# Reshaping an antibody against a YdhG-like protein

The starting design was an antibody Fv, a pair of heavy and light variable domains, modelled against a YdhG-like domain-containing protein. Every structure and binding outcome here was computed rather than measured.

Target: MAAPTSVEDYLAALPEGSRAALEKLRKTIKAAAPEATETISYQMPAFKDHGRLLVAYAAFKHHCSLFPASGAVIEALGEELRPYFTGKGTIRFHGDKPLPAALVEKVVKARLEENAARSRR

Starting design: VH: EVQLVQSGAEVKKPGESLKISCKGSGYSSEDLVIGWVRQMPGKGLEWMGIIIAEFDFIRYSPSFQGQVTISADKSISTAYLQWSSLKASDTAMYYCARLVSSGSSYVYFQYWGQGTLVTVSS VL: QSVLTQPPSVSGAPGQRVTISCTGSSSYMGAGNPVHWYQQLPGTAPKLLIYGNNKRPSGVPDRFSGSKSGTSASLAITGLQSEDEADYYCQSFDYLDILIVFGGGTKLTVL

Structure prediction before any mutation:
Amino acid sequence: MAAPTSVEDYLAALPEGSRAALEKLRKTIKAAAPEATETISYQMPAFKDHGRLLVAYAAFKHHCSLFPASGAVIEALGEELRPYFTGKGTIRFHGDKPLPAALVEKVVKARLEENAARSRR
Amino acid sequence: EVQLVQSGAEVKKPGESLKISCKGSGYSSEDLVIGWVRQMPGKGLEWMGIIIAEFDFIRYSPSFQGQVTISADKSISTAYLQWSSLKASDTAMYYCARLVSSGSSYVYFQYWGQGTLVTVSS
Amino acid sequence: QSVLTQPPSVSGAPGQRVTISCTGSSSYMGAGNPVHWYQQLPGTAPKLLIYGNNKRPSGVPDRFSGSKSGTSASLAITGLQSEDEADYYCQSFDYLDILIVFGGGTKLTVL
Repeated sequence: MAAPTSVEDYLAALPEGSRAALEKLRKTIKAAAPEATETISYQMPAFKDHGRLLVAYAAFKHHCSLFPASGAVIEALGEELRPYFTGKGTIRFHGDKPLPAALVEKVVKARLEENAARSRR
Repeated sequence: EVQLVQSGAEVKKPGESLKISCKGSGYSSEDLVIGWVRQMPGKGLEWMGIIIAEFDFIRYSPSFQGQVTISADKSISTAYLQWSSLKASDTAMYYCARLVSSGSSYVYFQYWGQGTLVTVSS
Repeated sequence: QSVLTQPPSVSGAPGQRVTISCTGSSSYMGAGNPVHWYQQLPGTAPKLLIYGNNKRPSGVPDRFSGSKSGTSASLAITGLQSEDEADYYCQSFDYLDILIVFGGGTKLTVL
């Protein structure tokens, strides 16, 4: 499988279930953070907020992941995150059970606020 | 200029714990992306795992999963490799190396530490 | 035993051209899976020599070159010098499983 050079190429190469789940995830992130830019970082799709990592996501052999589940994300979502949280900075889900859009929006919002707070120094 | 300076050589006995370090300079702590590579005496390079500190993401090689712990402290731009209980077979040179992501999807090690020799014997 | 196969050794006389091969399955070496090369001089840490199949970092002489065709990559060294005596490793990345893999290494002897 070829290494992707764009987010579109990355997604097009995935099995249909994972591809659909990550396309939905991508659209939700774009809508929640319209000024964020997309890139491939370490061969995984990522959104950057004014040069800082906002979120990254990937499909793996047996699951998909959304990164990071930072302290701010964990605090903001609380119990809502529990079904998806591995405890190691990762939100994990299976391709046939995509993350709910409302959950993704909360993750993105928490990350935007976290990045904004770090910039006020 | 990017530099990686590893902690000094270690002589240990089987069963002892050990934590070795890799301190980076010349780049932002947000960009702390370190791979660990083992080289047993007279042998080739073996990738052990990678930490992408900004993602809070750690991926171990299957051969090393459960054998070592990789971690980082972003505030001091330092990655760590540690064993809870060393074995004689852990005797090797351990390198840290920094991955570069430069707008391409390439994954390769541009900068290498000097290595930390770990000797485990009774 | 590495999933990237390199010859265990190659040799050449000063001034000659040598090549070092690196082959593997399409999951590690397919189109768009770039291959990178490292030089390890005796007693030293590895050093990046070639990245992205054929690109040289600053400071690497143009007598070192890389190429890739299909699932086979090649490092070429022309104008061989005694200082080139080292171990050479290829490396690729399996992004599906997030695996970084090194070839088994090739010892270059300068005769």

Binder residues carry H: or L: for the heavy or light chain, and target residues have no prefix. Numbering is sequential along each chain.

Target Y42, a loop residue, lay among H:V33, H:I52, H:F55, H:S101 and H:V107. Its neighbour Q43 met both CDR-H3 and CDR-L3, and the latter also reached F60 and the target's N-terminus. H:E30 formed salt bridges with R52 and R118.

## F to N at H:55 and S to G at H:101

With F to N at position H:55 and S to G at position H:101, the binder was predicted to hold the target far less firmly. The CDR-H2 phenylalanine had rested against Y42, M44, L53 and A56, and the CDR-H3 serine against Y42. No reliable pose emerged. Removing a ring from that hydrophobic patch was a plausible cause, though neither substitution was tested alone.

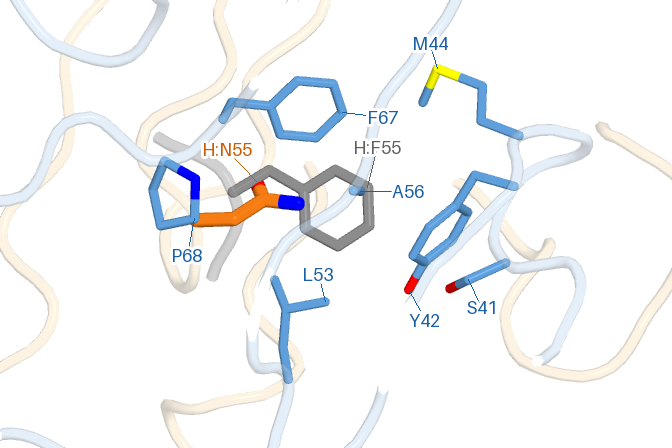
F to N at H:55, with the old side chain gray, the new one orange, and target residues including Y42, M44, L53 and A56 blue. Throughout, dashed lines are the polar contacts of just the one model drawn; the text follows the consensus of the predictions, so the two can differ.

## N to Y at L:33

The variant with N to Y at position L:33 was expected to bind on par with the start. In CDR-L1, asparagine had made no consistent contact, while tyrosine reached M1 and A3. The extra contact brought no evident benefit, and the substitution was dropped.

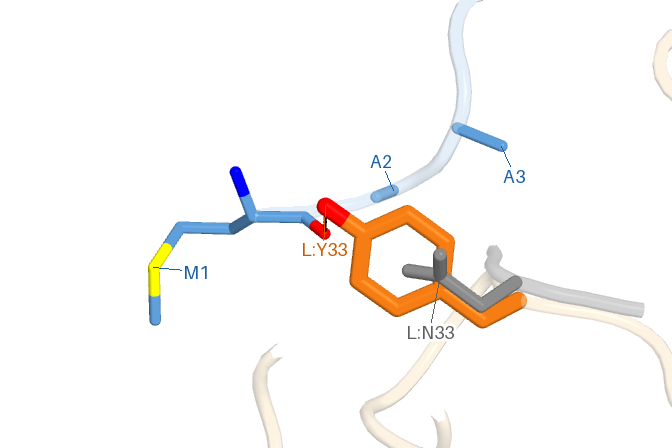
N to Y at L:33, with target M1, A2 and A3.

## L to R at H:99

Changing L to R at position H:99 gave a weaker predicted binder than the start. This CDR-H3 leucine had only grazed Y42, yet the arginine design could not be placed reliably. A long, charged side chain may have been hard to accommodate there.

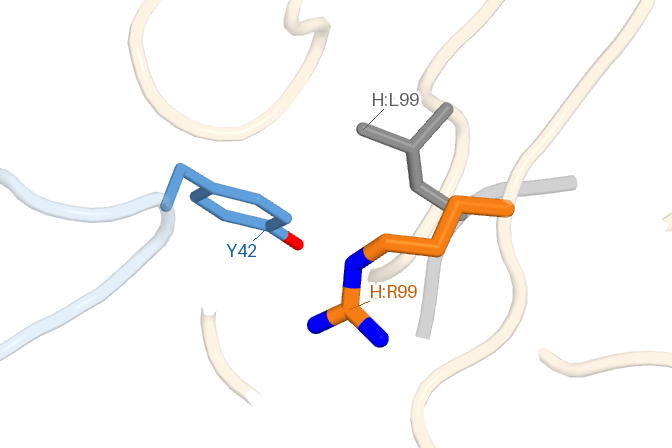
L to R at H:99, with target Y42.

## E to M at H:54

For E to M at position H:54, modelled binding was essentially unaffected. The CDR-H2 methionine kept glutamate's contact with L53 and added Y42, suggesting that neither the charge nor the extra nonpolar surface mattered much. The start remained the best design so far.

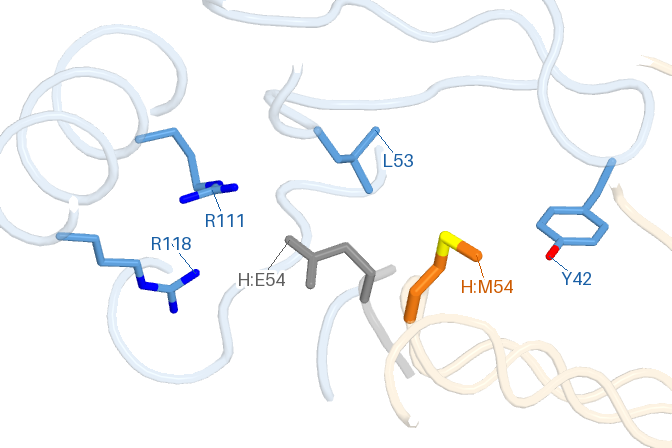
E to M at H:54, with target Y42, L53, R111 and R118.

## E to D at H:30, N to R at L:33 and D to E at L:97

Under E to D at position H:30, N to R at position L:33 and D to E at position L:97, predicted affinity rose. The shorter CDR-H1 acid preserved the salt bridges to R52 and R118. L:R33 brushed M1, and L:E97, like the aspartate before it, hardly reached K61.

Elsewhere, H:F55 gained contact with F67, and H:F57 with M44 and F60. That hydrophobic packing may have helped, but no single substitution could be credited. All three were carried forward.

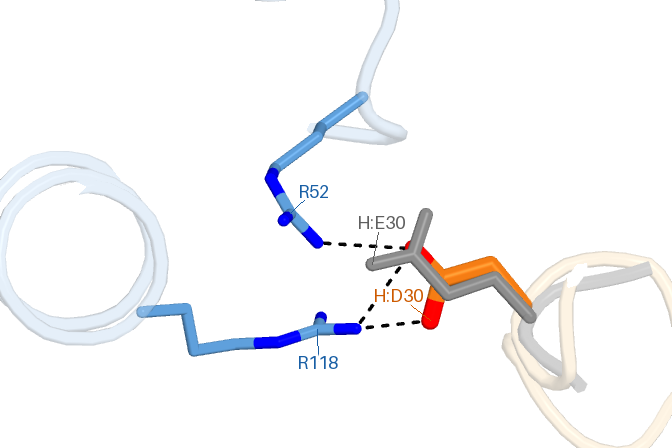
E to D at H:30, with target R52 and R118.

## S to L at H:101

With S to L at position H:101, the modelled binder held the target less firmly than the best design so far. Leucine still touched Y42 but lacked the hydroxyl that, in the parent design, hydrogen-bonded to its backbone. The hydrogen bonds from H:S105 to Q43 and L:G32 to A3 also disappeared, although H:D31 gained one to Y42. The added bulk perhaps shifted the fit, and serine stayed.

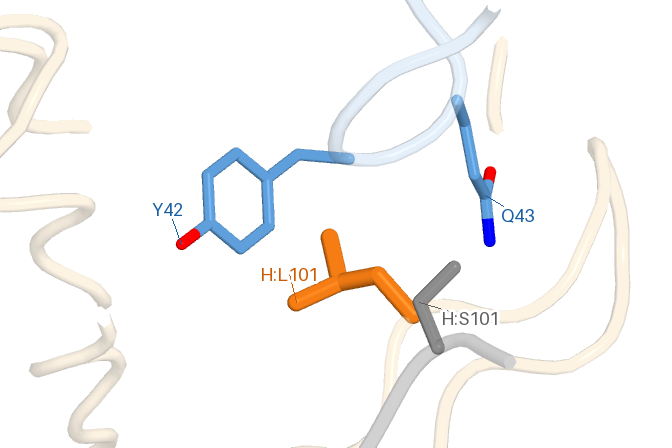
S to L at H:101, with target Y42 and Q43 and the old binder overlaid on the new pose.

## L to R at H:99 in the updated design

Applied to the triple variant, L to R at position H:99 was expected to weaken binding greatly. Leucine had again only skimmed Y42, and arginine again left the pose uncertain. The repeat suggested that this position tolerated arginine poorly in either background.

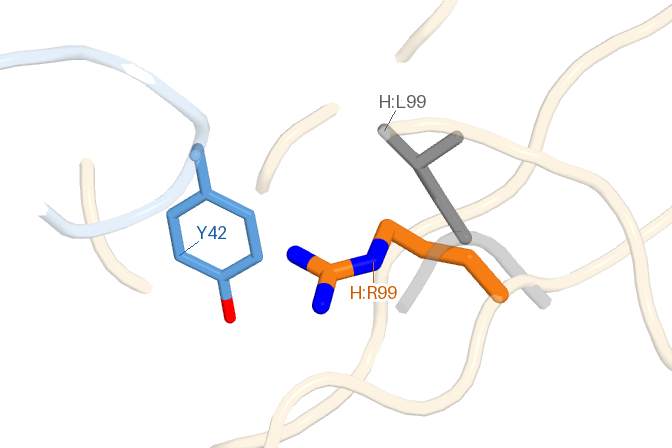
L to R at H:99, beside target Y42.

## I to R at H:52

Changing I to R at position H:52 made a far weaker predicted binder than the best design so far. The CDR-H2 isoleucine had offered the Y42 ring a compact, nonpolar surface. Arginine probably spoiled that match, though there was no dependable pose to show how.

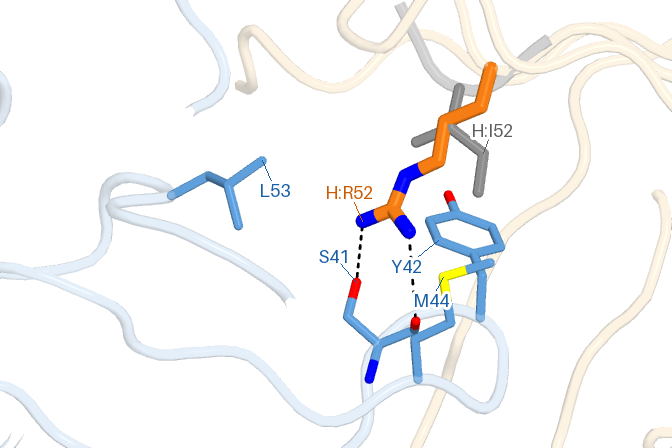
I to R at H:52, with target S41, Y42, M44 and L53.

## V to N at H:107 and I to F at L:98

For V to N at position H:107 together with I to F at position L:98, computed binding improved. In CDR-H3, valine had leaned on Q43, whereas asparagine only brushed Y42 and Q43. In CDR-L3, phenylalanine kept isoleucine's contact with F60 and extended to M44, both natural partners for an aromatic ring.

H:Y106 also settled against A3 and Q43, and L:E97 against K61, while hydrogen bonds to Q43 and A3 were lost. Both substitutions were kept, their separate contributions unknown.

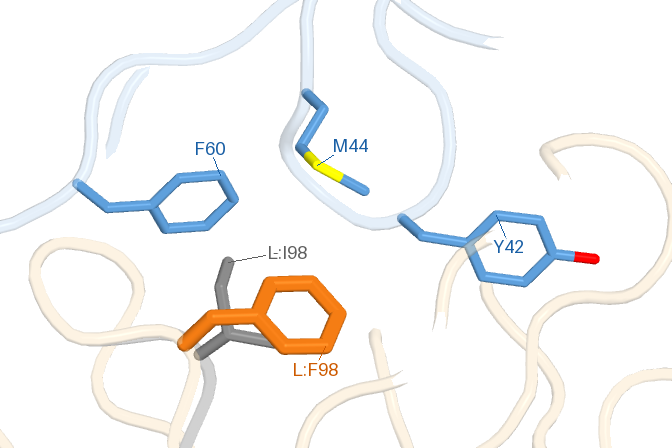
I to F at L:98, with target Y42, M44 and F60.

## N to Y at H:107

Under N to Y at position H:107, predicted affinity hardly moved. Tyrosine lay against Y42 and Q43 and hydrogen-bonded to the Y42 backbone, but H:F57 lost M44 and L:F93 lost Q43. Gains and losses may have cancelled, and asparagine remained.

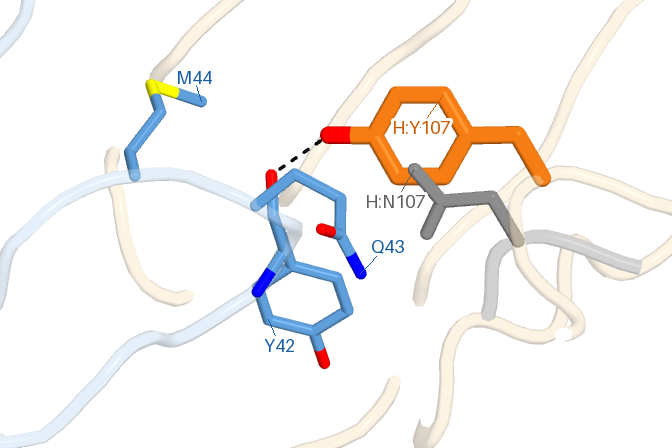
N to Y at H:107, with target Y42, Q43 and M44.

## E to N at L:97

With E to N at position L:97, the binder was predicted to hold on about as firmly. The CDR-L3 glutamate had rested against K61, while asparagine only grazed F60 and K61. The negative charge appeared dispensable, but with nothing gained, glutamate was retained.

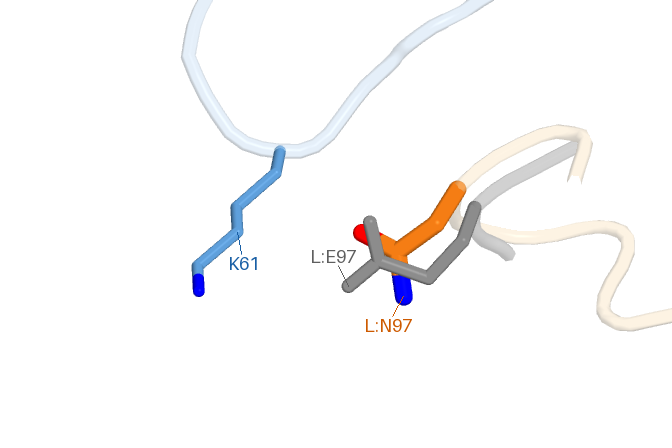
E to N at L:97, with target K61.

## S to A at H:101

The variant with S to A at position H:101 was expected to match the best design so far. Alanine preserved the Y42 contact, and L:G32 regained its backbone hydrogen bond with A3. Serine stayed, but the tie suggested that leucine's earlier problem had been size more than the missing hydroxyl.

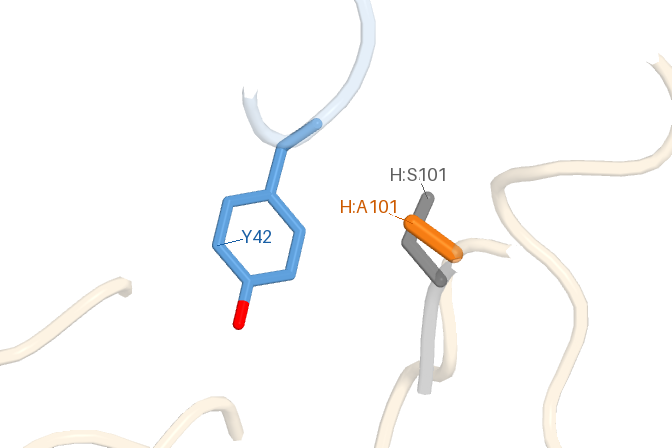
S to A at H:101, with target Y42.

## Y to G at H:106

Changing Y to G at position H:106 produced a stronger predicted binder. The CDR-H3 tyrosine had contacted A3 and Q43, whereas glycine scarcely reached Q43. However, H:S101 now hydrogen-bonded to the Y42 backbone, H:N107 closed against Y42, and L:G32 bonded with the A3 backbone, though H:F57 lost M44. A small, flexible residue may have let its neighbours settle, and glycine was carried forward.

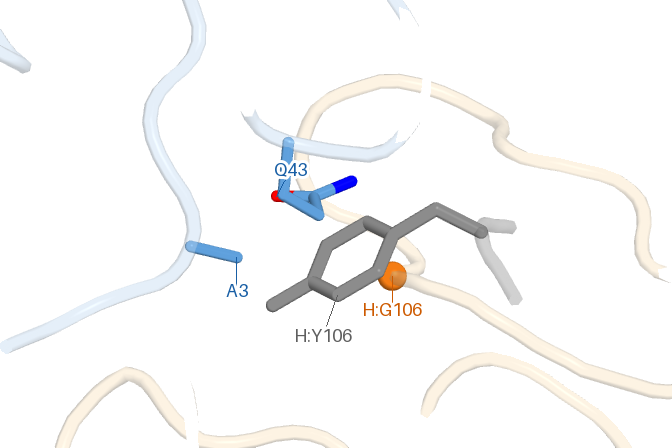
Y to G at H:106, with target A3 and Q43.

## V to A at H:33

Under V to A at position H:33, computed affinity moved upward. The CDR-H1 alanine touched Y42 as valine had, while H:L99 came into firmer contact with Y42 and H:S101 gained a hydrogen bond to the Q43 backbone. Trimming the side chain plausibly let this target loop seat more snugly. Alanine was kept.

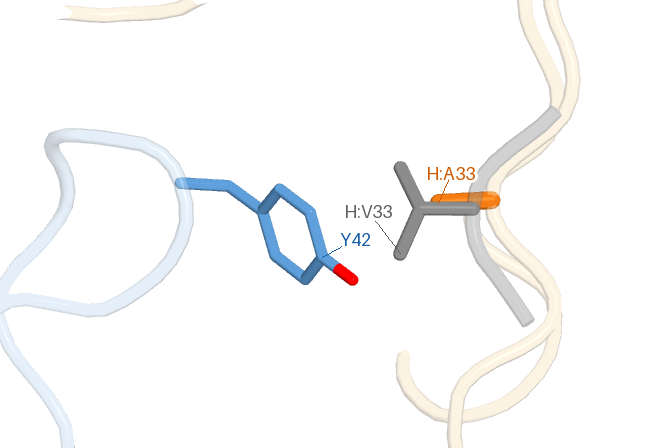
V to A at H:33, with target Y42.

## The best design overall

That last design was the best, with predicted binding far stronger than the start's and a confidently modelled interface. It carried H:D30, H:A33, H:G106, H:N107, L:R33, L:E97 and L:F98.

Final design: VH: EVQLVQSGAEVKKPGESLKISCKGSGYSSDDLAIGWVRQMPGKGLEWMGIIIAEFDFIRYSPSFQGQVTISADKSISTAYLQWSSLKASDTAMYYCARLVSSGSSGNYFQYWGQGTLVTVSS VL: QSVLTQPPSVSGAPGQRVTISCTGSSSYMGAGRPVHWYQQLPGTAPKLLIYGNNKRPSGVPDRFSGSKSGTSASLAITGLQSEDEADYYCQSFDYLEFLIVFGGGTKLTVL

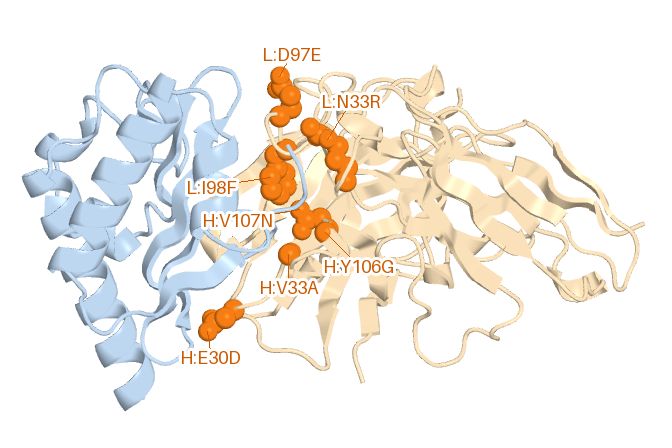
The whole final complex, with the target pale blue, the binder pale orange, and side chains that differ from the start as orange spheres.

## What this target wants

The predictions favored a close, largely nonpolar enclosure for Y42, built from H:I52, H:F55, H:L99 and a small residue at H:33. Q43 took polar partners, with hydrogen bonds from H:S101, L:Y95 and the H:G103 backbone. Serine or alanine suited H:101, and glycine outperformed tyrosine at H:106.

Around that centre, the favored design placed aromatic rings at H:55, H:57 and L:98 over M44, L53, F60 and F67. An acid at H:30 paired with target R52, and CDR-L1 held the target's N-terminus.

The models argued against arginine at H:52 or H:99, leucine at H:101, and asparagine at H:55 combined with glycine at H:101. Added contact from methionine at H:54 or tyrosine at L:33 or H:107 brought no predicted gain, whereas making room beside Y42 and Q43, at H:33 and H:106, did.